# Antibody side chains at the surface of a monooxygenase

The target is antibiotic biosynthesis monooxygenase from Mycobacteriales.

Target sequence: MHTAFIRVRVRPEHAERAARAMLGLVEPTLAEPGCITYEFYRDLDDPGLFHCFEHWDTRQSLDDHGSTVHVRAFLDEFGPVIEQWDSHHTVGLS

Starting antibody Fv, with its heavy and light chains each numbered sequentially: VH: EVQLVESGGGLVQPGGSLRLSCAASGFKLMFYYMNWVRQAPGKGLEWVGQIRNVVASGTTHYAESVKGRFTISRDDSKNSLYLQMNSLKTEDTAVYYCAREDLKPSSGIAYWGQGTTVTVSS VL: DIVMTQTPLSLSVTPGQPASISCKSSQSLLDSNGNNYLNWVLQKPGQSPQRLIYEASNRASGVPDRFSGSGSGTDFTLKISRVEAEDVGVYYCMQGRRGYTFGQGTKLEIK

Every structure here is a model, and every verdict on binding is a prediction drawn from a modeled interface rather than a measurement.

## Heavy loops along target D63 to R72

What happens with heavy Y33D + K104W? Heavy Y33, in CDR-H1, rests against target G66, S67 and R72 and hydrogen-bonds to the backbone of S67, while heavy K104, in CDR-H3, only grazes target V69.

The design scores below the parent sequence, meaning the best design so far, and is set aside. Heavy D33 forms a salt bridge with target R72 and heavy W104 leans on target V69. Heavy R52 gains a hydrogen bond to target S67 but sits close to the like charge of R72. That repulsion or the missing ring may outweigh the gains, though the two swaps cannot be judged separately.

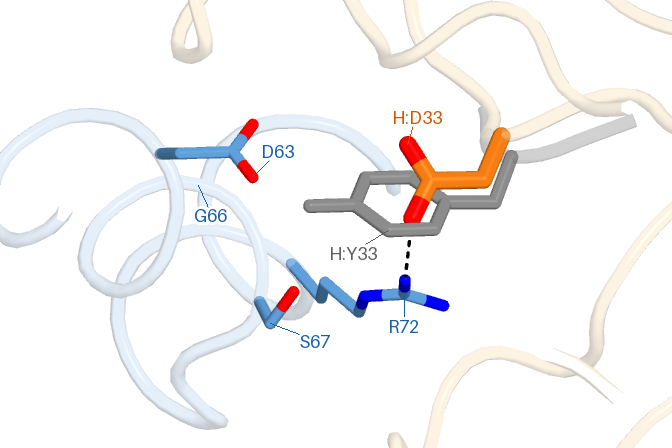
Heavy Y33D beside target D63, G66, S67 and R72, with the old side chain gray, the new one orange and target residues blue. In every panel, a dashed line is a polar contact in that particular model; only those that persist from model to model count as bonds in the text.

Heavy A56, in CDR-H2, sets its methyl group against target D63. How does heavy A56N fare?

It scores far below the parent sequence, and the complex cannot be modeled with confidence. There may be room here for only a small side chain, but there are no dependable contacts to confirm it.

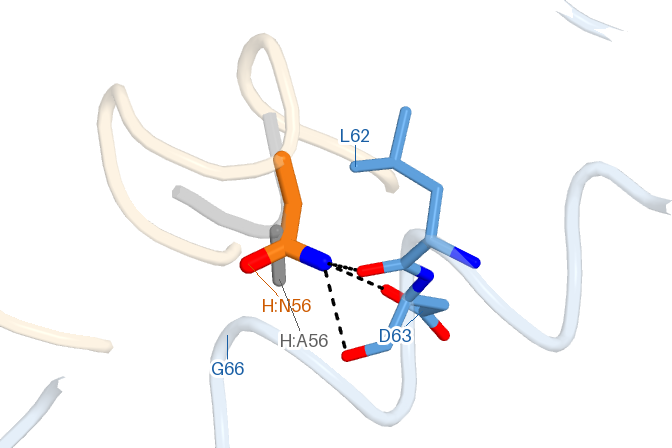
Heavy A56N with target L62, D63 and G66.

What about the neighbors on either side, with heavy V55K + S57Y? Heavy V55 nestles among target H65, G66, V71, L75 and W85, and heavy S57 hydrogen-bonds to target R59 and H89.

This pair scores far below the parent sequence and yields no reliable placement of the antibody. Burying a charge in a largely hydrophobic patch is usually costly, and a tyrosine is unlikely to keep the bonding geometry of a serine. Either could be responsible.

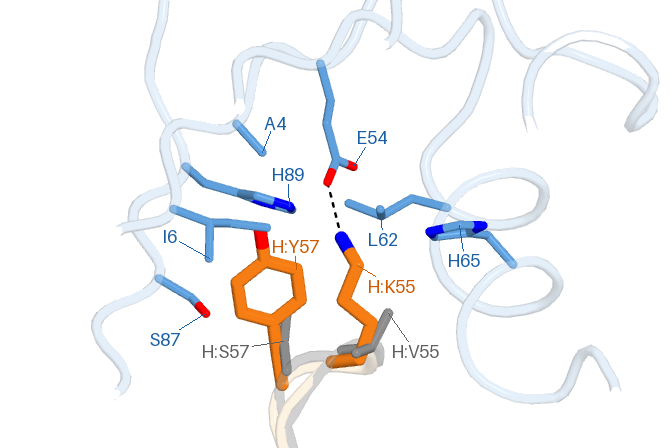
Heavy V55K + S57Y among target residues including L62, H65, S87 and H89.

## CDR-H1 and CDR-H2 between target G66 and W85

Heavy V54, in CDR-H2, lies against the ring of target W85. What does one more carbon do, in heavy V54L?

The design scores far below the parent sequence. Leucine still meets target W85, but heavy N53 and V55 both come away from target L75, and heavy S57 loses its hydrogen bond to target H89. The longer side chain seems to keep its own contact by displacing the rest of the loop.

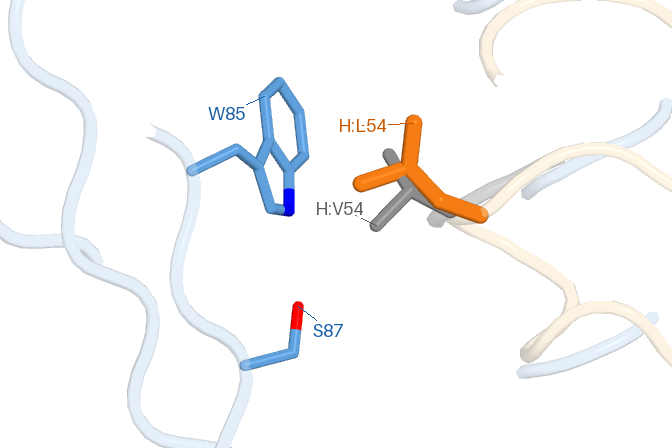
Heavy V54L next to target W85 and S87.

Heavy Y32, in CDR-H1, hydrogen-bonds to target D76. What follows when heavy Y32F removes its hydroxyl?

The result scores far below the parent sequence. Phenylalanine only brushes target D76, although heavy L103 picks up a backbone hydrogen bond to target R72. A carboxylate is a good hydrogen-bond acceptor, and a bare ring is probably a poor substitute for its donor.

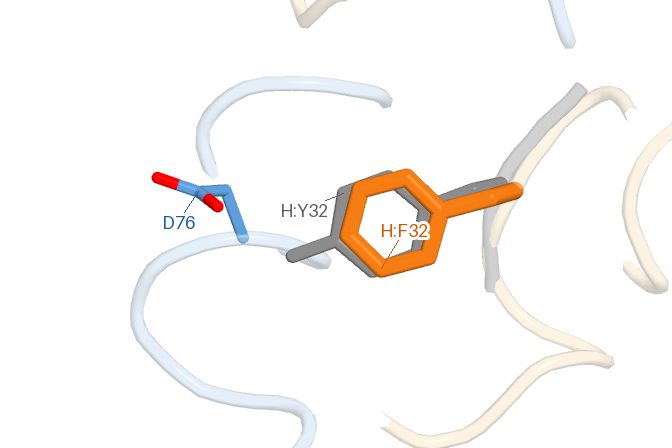
Heavy Y32F beside target D76.

How do two new aromatics fare, in heavy M30Y + V55F? Heavy M30, in CDR-H1, scarcely reaches target W85, whereas heavy V55 fills the patch lined by target V71, L75 and W85.

Together they score far below the parent sequence, with no trustworthy model of the complex. Phenylalanine is hydrophobic like valine, so its bulk is a plausible cause, but the tyrosine may share the blame.

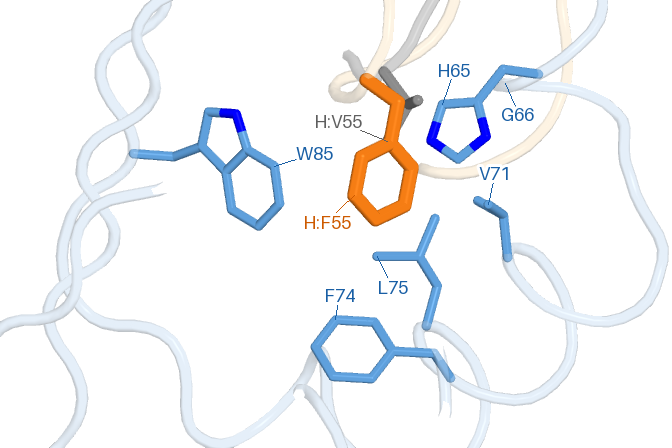
Heavy V55F among target H65, G66, V71, F74, L75 and W85.

Heavy N53, in CDR-H2, hydrogen-bonds to the backbone of target G66 and touches target L75. Where does heavy N53F land?

It scores far below the parent sequence, and how it would sit on the target is uncertain. A phenyl ring cannot make the amide's hydrogen bond, and it may be too large to lie so close to the target's helix.

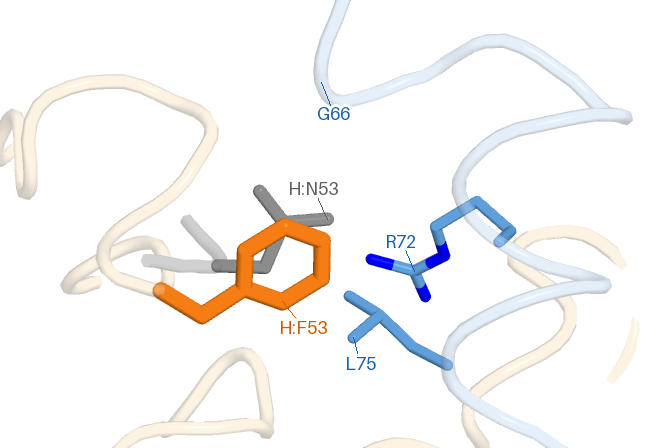
Heavy N53F with target G66, R72 and L75.

And heavy Y33F? The tyrosine it replaces lies across target G66, S67 and R72, with a hydrogen bond to the S67 backbone.

This design scores above the parent sequence and takes its place, so heavy F33 is carried forward. The ring keeps the same packing partners without the hydrogen bond. Perhaps that bond does not repay the cost of stripping water from the hydroxyl. Notice that the same swap has opposite effects at heavy 32 and 33, where the hydrogen-bond partners are a charged side chain and a neutral backbone, respectively.

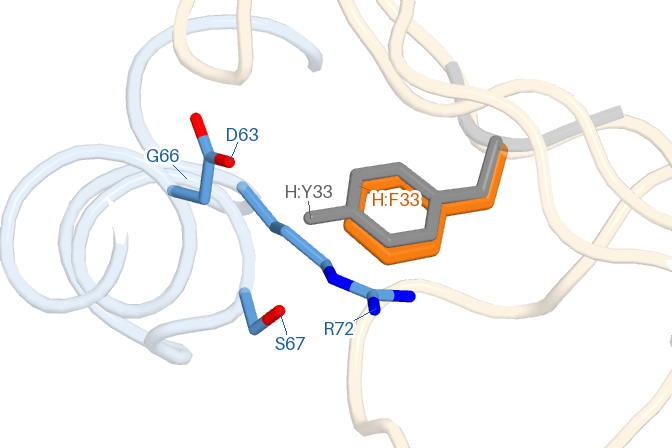
Heavy Y33F beside target D63, G66, S67 and R72.

What does heavy V54P do at the position where valine leans on target W85?

Proline scores far below the parent sequence, and no dependable arrangement of the complex emerges. It is close to valine in size, but it restricts the backbone and removes an amide hydrogen, so it may reshape CDR-H2.

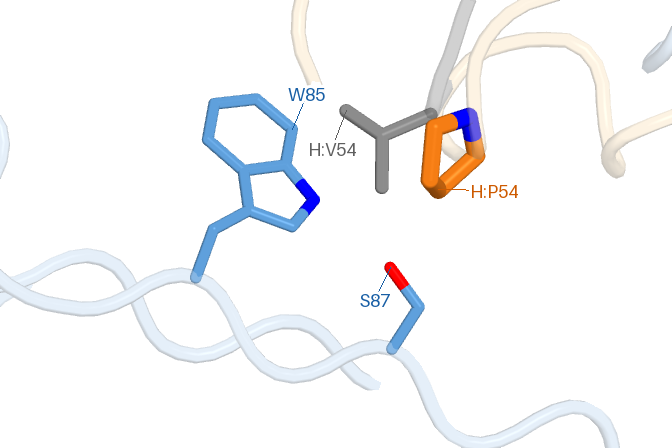
Heavy V54P near target W85 and S87.

Heavy K28, in CDR-H1, hydrogen-bonds to the backbone at target G79 and I82. How does heavy K28W compare?

It scores below the parent sequence. Tryptophan makes only glancing contact with target I82, and the hydrogen bonds are gone. A flexible chain tipped with an amine probably suits these backbone carbonyls better than a rigid ring does.

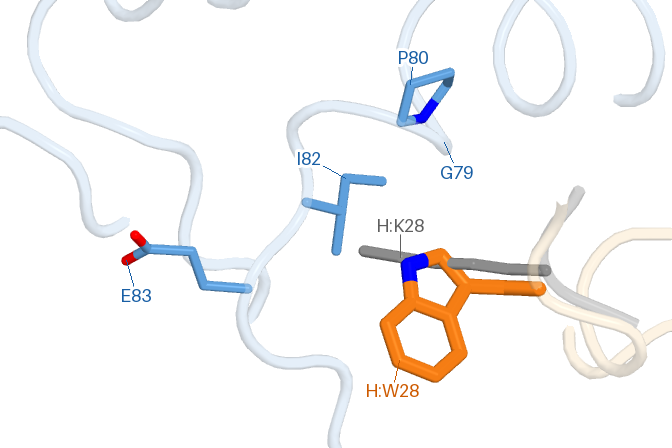
Heavy K28W with target G79, P80, I82 and E83.

What comes of heavy F31K + N53Y? Heavy F31, in CDR-H1, sits among target L75, G79, I82 and W85, and heavy N53 bonds to the target G66 backbone while touching target L75.

The design scores far below the parent sequence, and its pose is too uncertain to read. Lysine brings charge to a hydrophobic surface, and tyrosine puts a ring where phenylalanine has already fared badly. The swap at heavy 53 could suffice, leaving the cost at heavy 31 unknown.

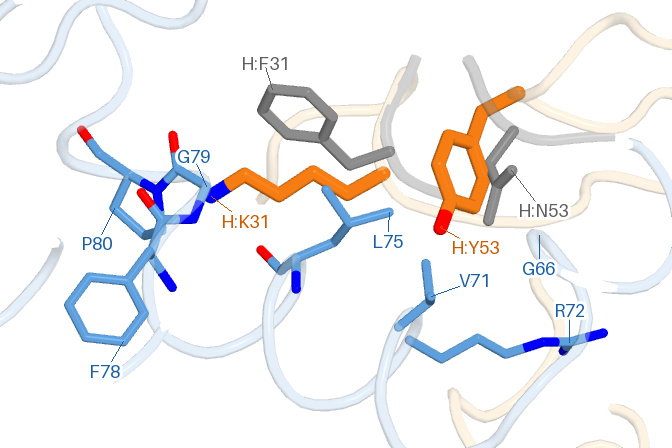
Heavy F31K + N53Y laid onto the earlier design's pose, with target residues including G66, R72, L75 and G79.

Heavy F33 now covers target G66, S67 and R72. What is the effect of a small, branched side chain, in heavy F33T?

Threonine scores below the parent sequence. It hardly reaches target R72, and heavy Y32 stops packing against target D76. Heavy S57 gains packing with target H89 but loses its bond to target R59. The broad face of a ring appears to be what this position contributes.

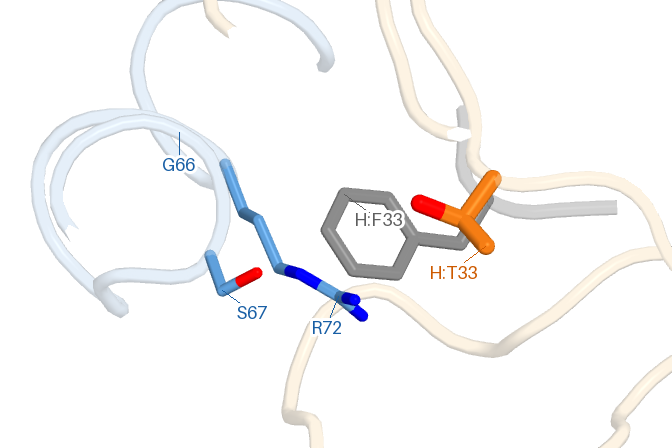
Heavy F33T beside target G66, S67 and R72.

And how does a shorter polar residue do, with heavy N53S replacing the asparagine that meets the target G66 backbone and L75?

The design scores far below the parent sequence. Serine merely skims target G66, and heavy V55 loses touch with target H65. New contacts elsewhere, including a hydrogen bond from heavy S57 to target D63, do not compensate. With both larger and smaller residues faring badly, asparagine likely offers the reach and bonding this spot needs.

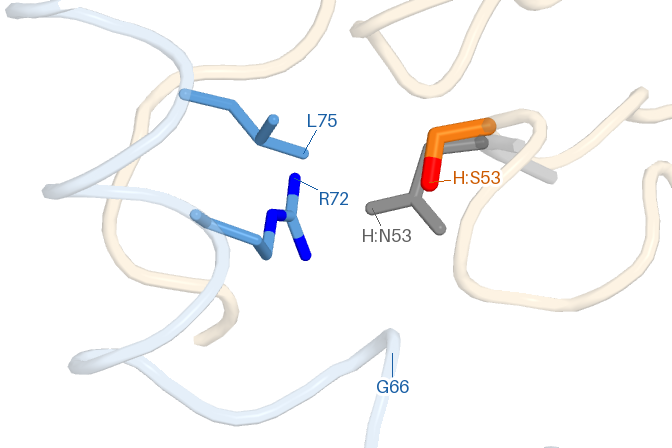
Heavy N53S with target G66, R72 and L75.

## CDR-H3 and neighboring loops around target R72 and D76

Heavy P105, in CDR-H3, rests on target R72. What does heavy P105L bring?

It scores below the parent sequence. Leucine contacts both target S67 and R72, and other residues gain some packing, while heavy Y32 loses its packing against target D76. The contacts do not clearly explain the result, but touching more of the target evidently guarantees nothing.

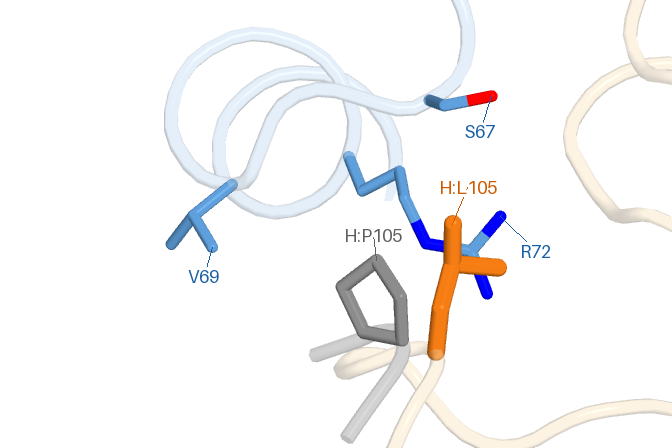
Heavy P105L near target S67, V69 and R72.

What about heavy P105Q + light R97L? The first swap replaces that same proline on target R72, and the second replaces a CDR-L3 arginine with no lasting contact to the target.

The pair scores above the parent sequence, and both swaps are carried forward. Heavy Q105 only grazes target R72, light L97 has no steady partner on the target either, and heavy M30 now settles against target W85. An indirect effect on loop position or charge is possible, but neither swap can take the credit alone.

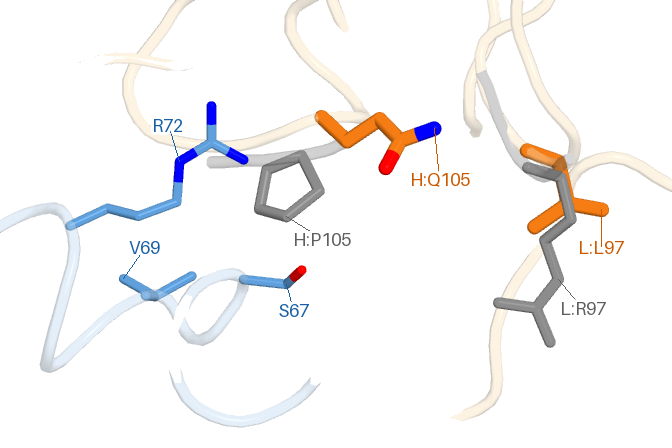
Heavy P105Q + light R97L, with target S67, V69 and R72.

In this parent sequence, heavy L103 of CDR-H3 makes a backbone hydrogen bond to target R72 and lies against target D76. How does heavy L103Q fare?

Glutamine scores above the parent sequence and is kept. It makes the same contacts as leucine. Elsewhere, heavy S57 trades its bond to target H89 for one to D63, heavy F33 leaves target G66, and heavy K104 leaves target V69. A polar amide may be more at home than leucine between charged target residues, though the contacts alone do not show why.

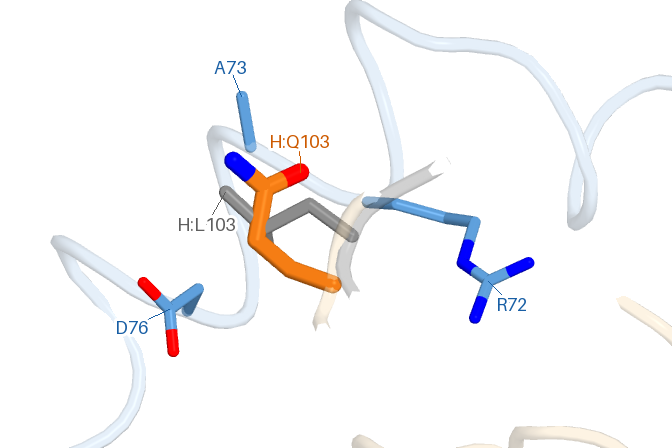
Heavy L103Q beside target R72, A73 and D76.

What happens with heavy F33Q + D102M? Heavy F33 lies on target S67 and R72, and heavy D102, in CDR-H3, makes a backbone hydrogen bond to that arginine.

This design scores far below the parent sequence. Heavy Q33 hydrogen-bonds to target R72, but heavy M102 scarcely meets it, and heavy Y32 loses both its bond and its packing with target D76. The missing ring, a shift in CDR-H3, or both may disturb the fit along this helix.

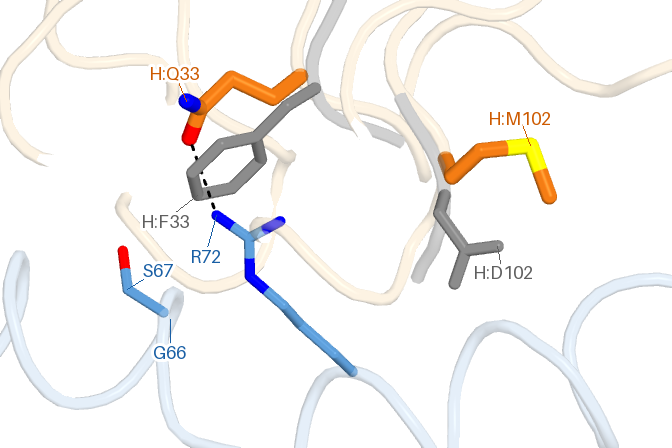
Heavy F33Q + D102M with target G66, S67 and R72.

Heavy Y32 bonds to and rests against target D76, and heavy V54 leans on target W85. What do charges do here, in heavy Y32K + V54D?

They score far below the parent sequence. Yet heavy K32 forms a salt bridge with target D76, heavy D54 hydrogen-bonds to target W85 and S87, and heavy R52 gains a salt bridge with target D63 as heavy S57 loses its bond there. The new pairings may not repay the lost packing and the cost of taking charges out of water, and the share of each swap is unknown.

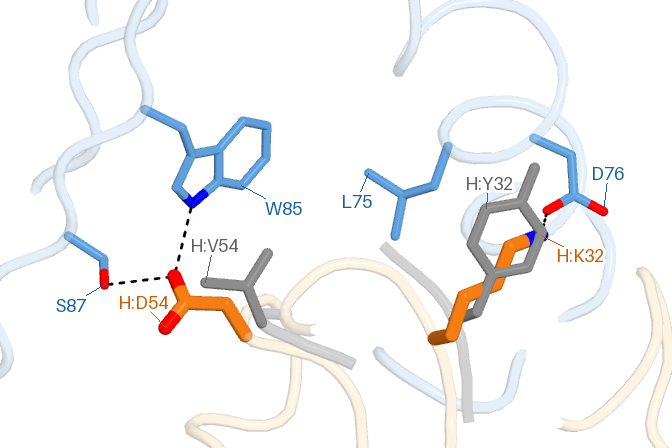
Heavy Y32K + V54D among target L75, D76, W85 and S87.

## The whole interface

The best design carries heavy Y33F + L103Q + P105Q + light R97L. It scores far above the starting antibody, and its interface is predicted with confidence.

Final sequence: VH: EVQLVESGGGLVQPGGSLRLSCAASGFKLMFYFMNWVRQAPGKGLEWVGQIRNVVASGTTHYAESVKGRFTISRDDSKNSLYLQMNSLKTEDTAVYYCAREDQKQSSGIAYWGQGTTVTVSS VL: DIVMTQTPLSLSVTPGQPASISCKSSQSLLDSNGNNYLNWVLQKPGQSPQRLIYEASNRASGVPDRFSGSGSGTDFTLKISRVEAEDVGVYYCMQGLRGYTFGQGTKLEIK

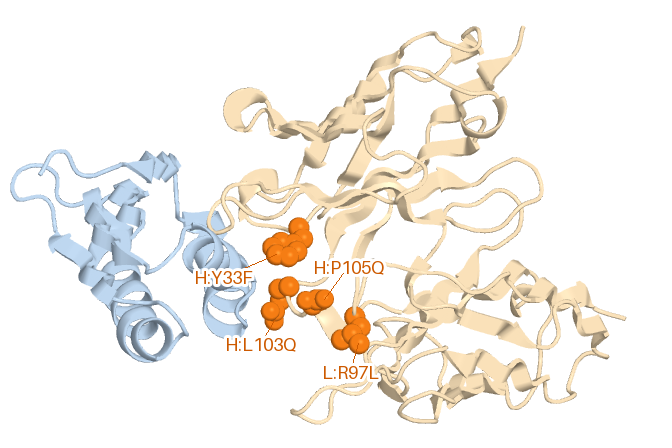
The whole final complex, with the target pale blue, the antibody pale orange and the side chains that differ from the start as orange spheres.

So what does this target want from a binder? On the hydrophobic surface around target V71, L75, I82 and W85, the predictions favor keeping the ring of heavy F31 and the compact valines at heavy 54 and 55, with heavy M30 alongside, although the evidence for heavy 30, 31 and 55 comes only from paired swaps. Nearby, they favor asparagine at heavy 53 for the target G66 backbone and a small alanine at heavy 56, with heavy S57 bonding to target R59 and D63.

Around target R72 and D76, they favor tyrosine with its hydroxyl at heavy 32, a plain aromatic ring at heavy 33, and glutamine over leucine at heavy 103. Target R72 is held by a salt bridge from heavy E101 and by backbone hydrogen bonds from heavy D102 and Q103. Heavy Q105 and light L97 are supported only as a pair. Lysine is preferred to tryptophan at heavy 28, though it is not among the final design's main contacts.

The predictions argue against adding bulk, charge or proline to heavy 53 through 56, removing the ring at heavy 33, and giving up close packing for a new salt bridge.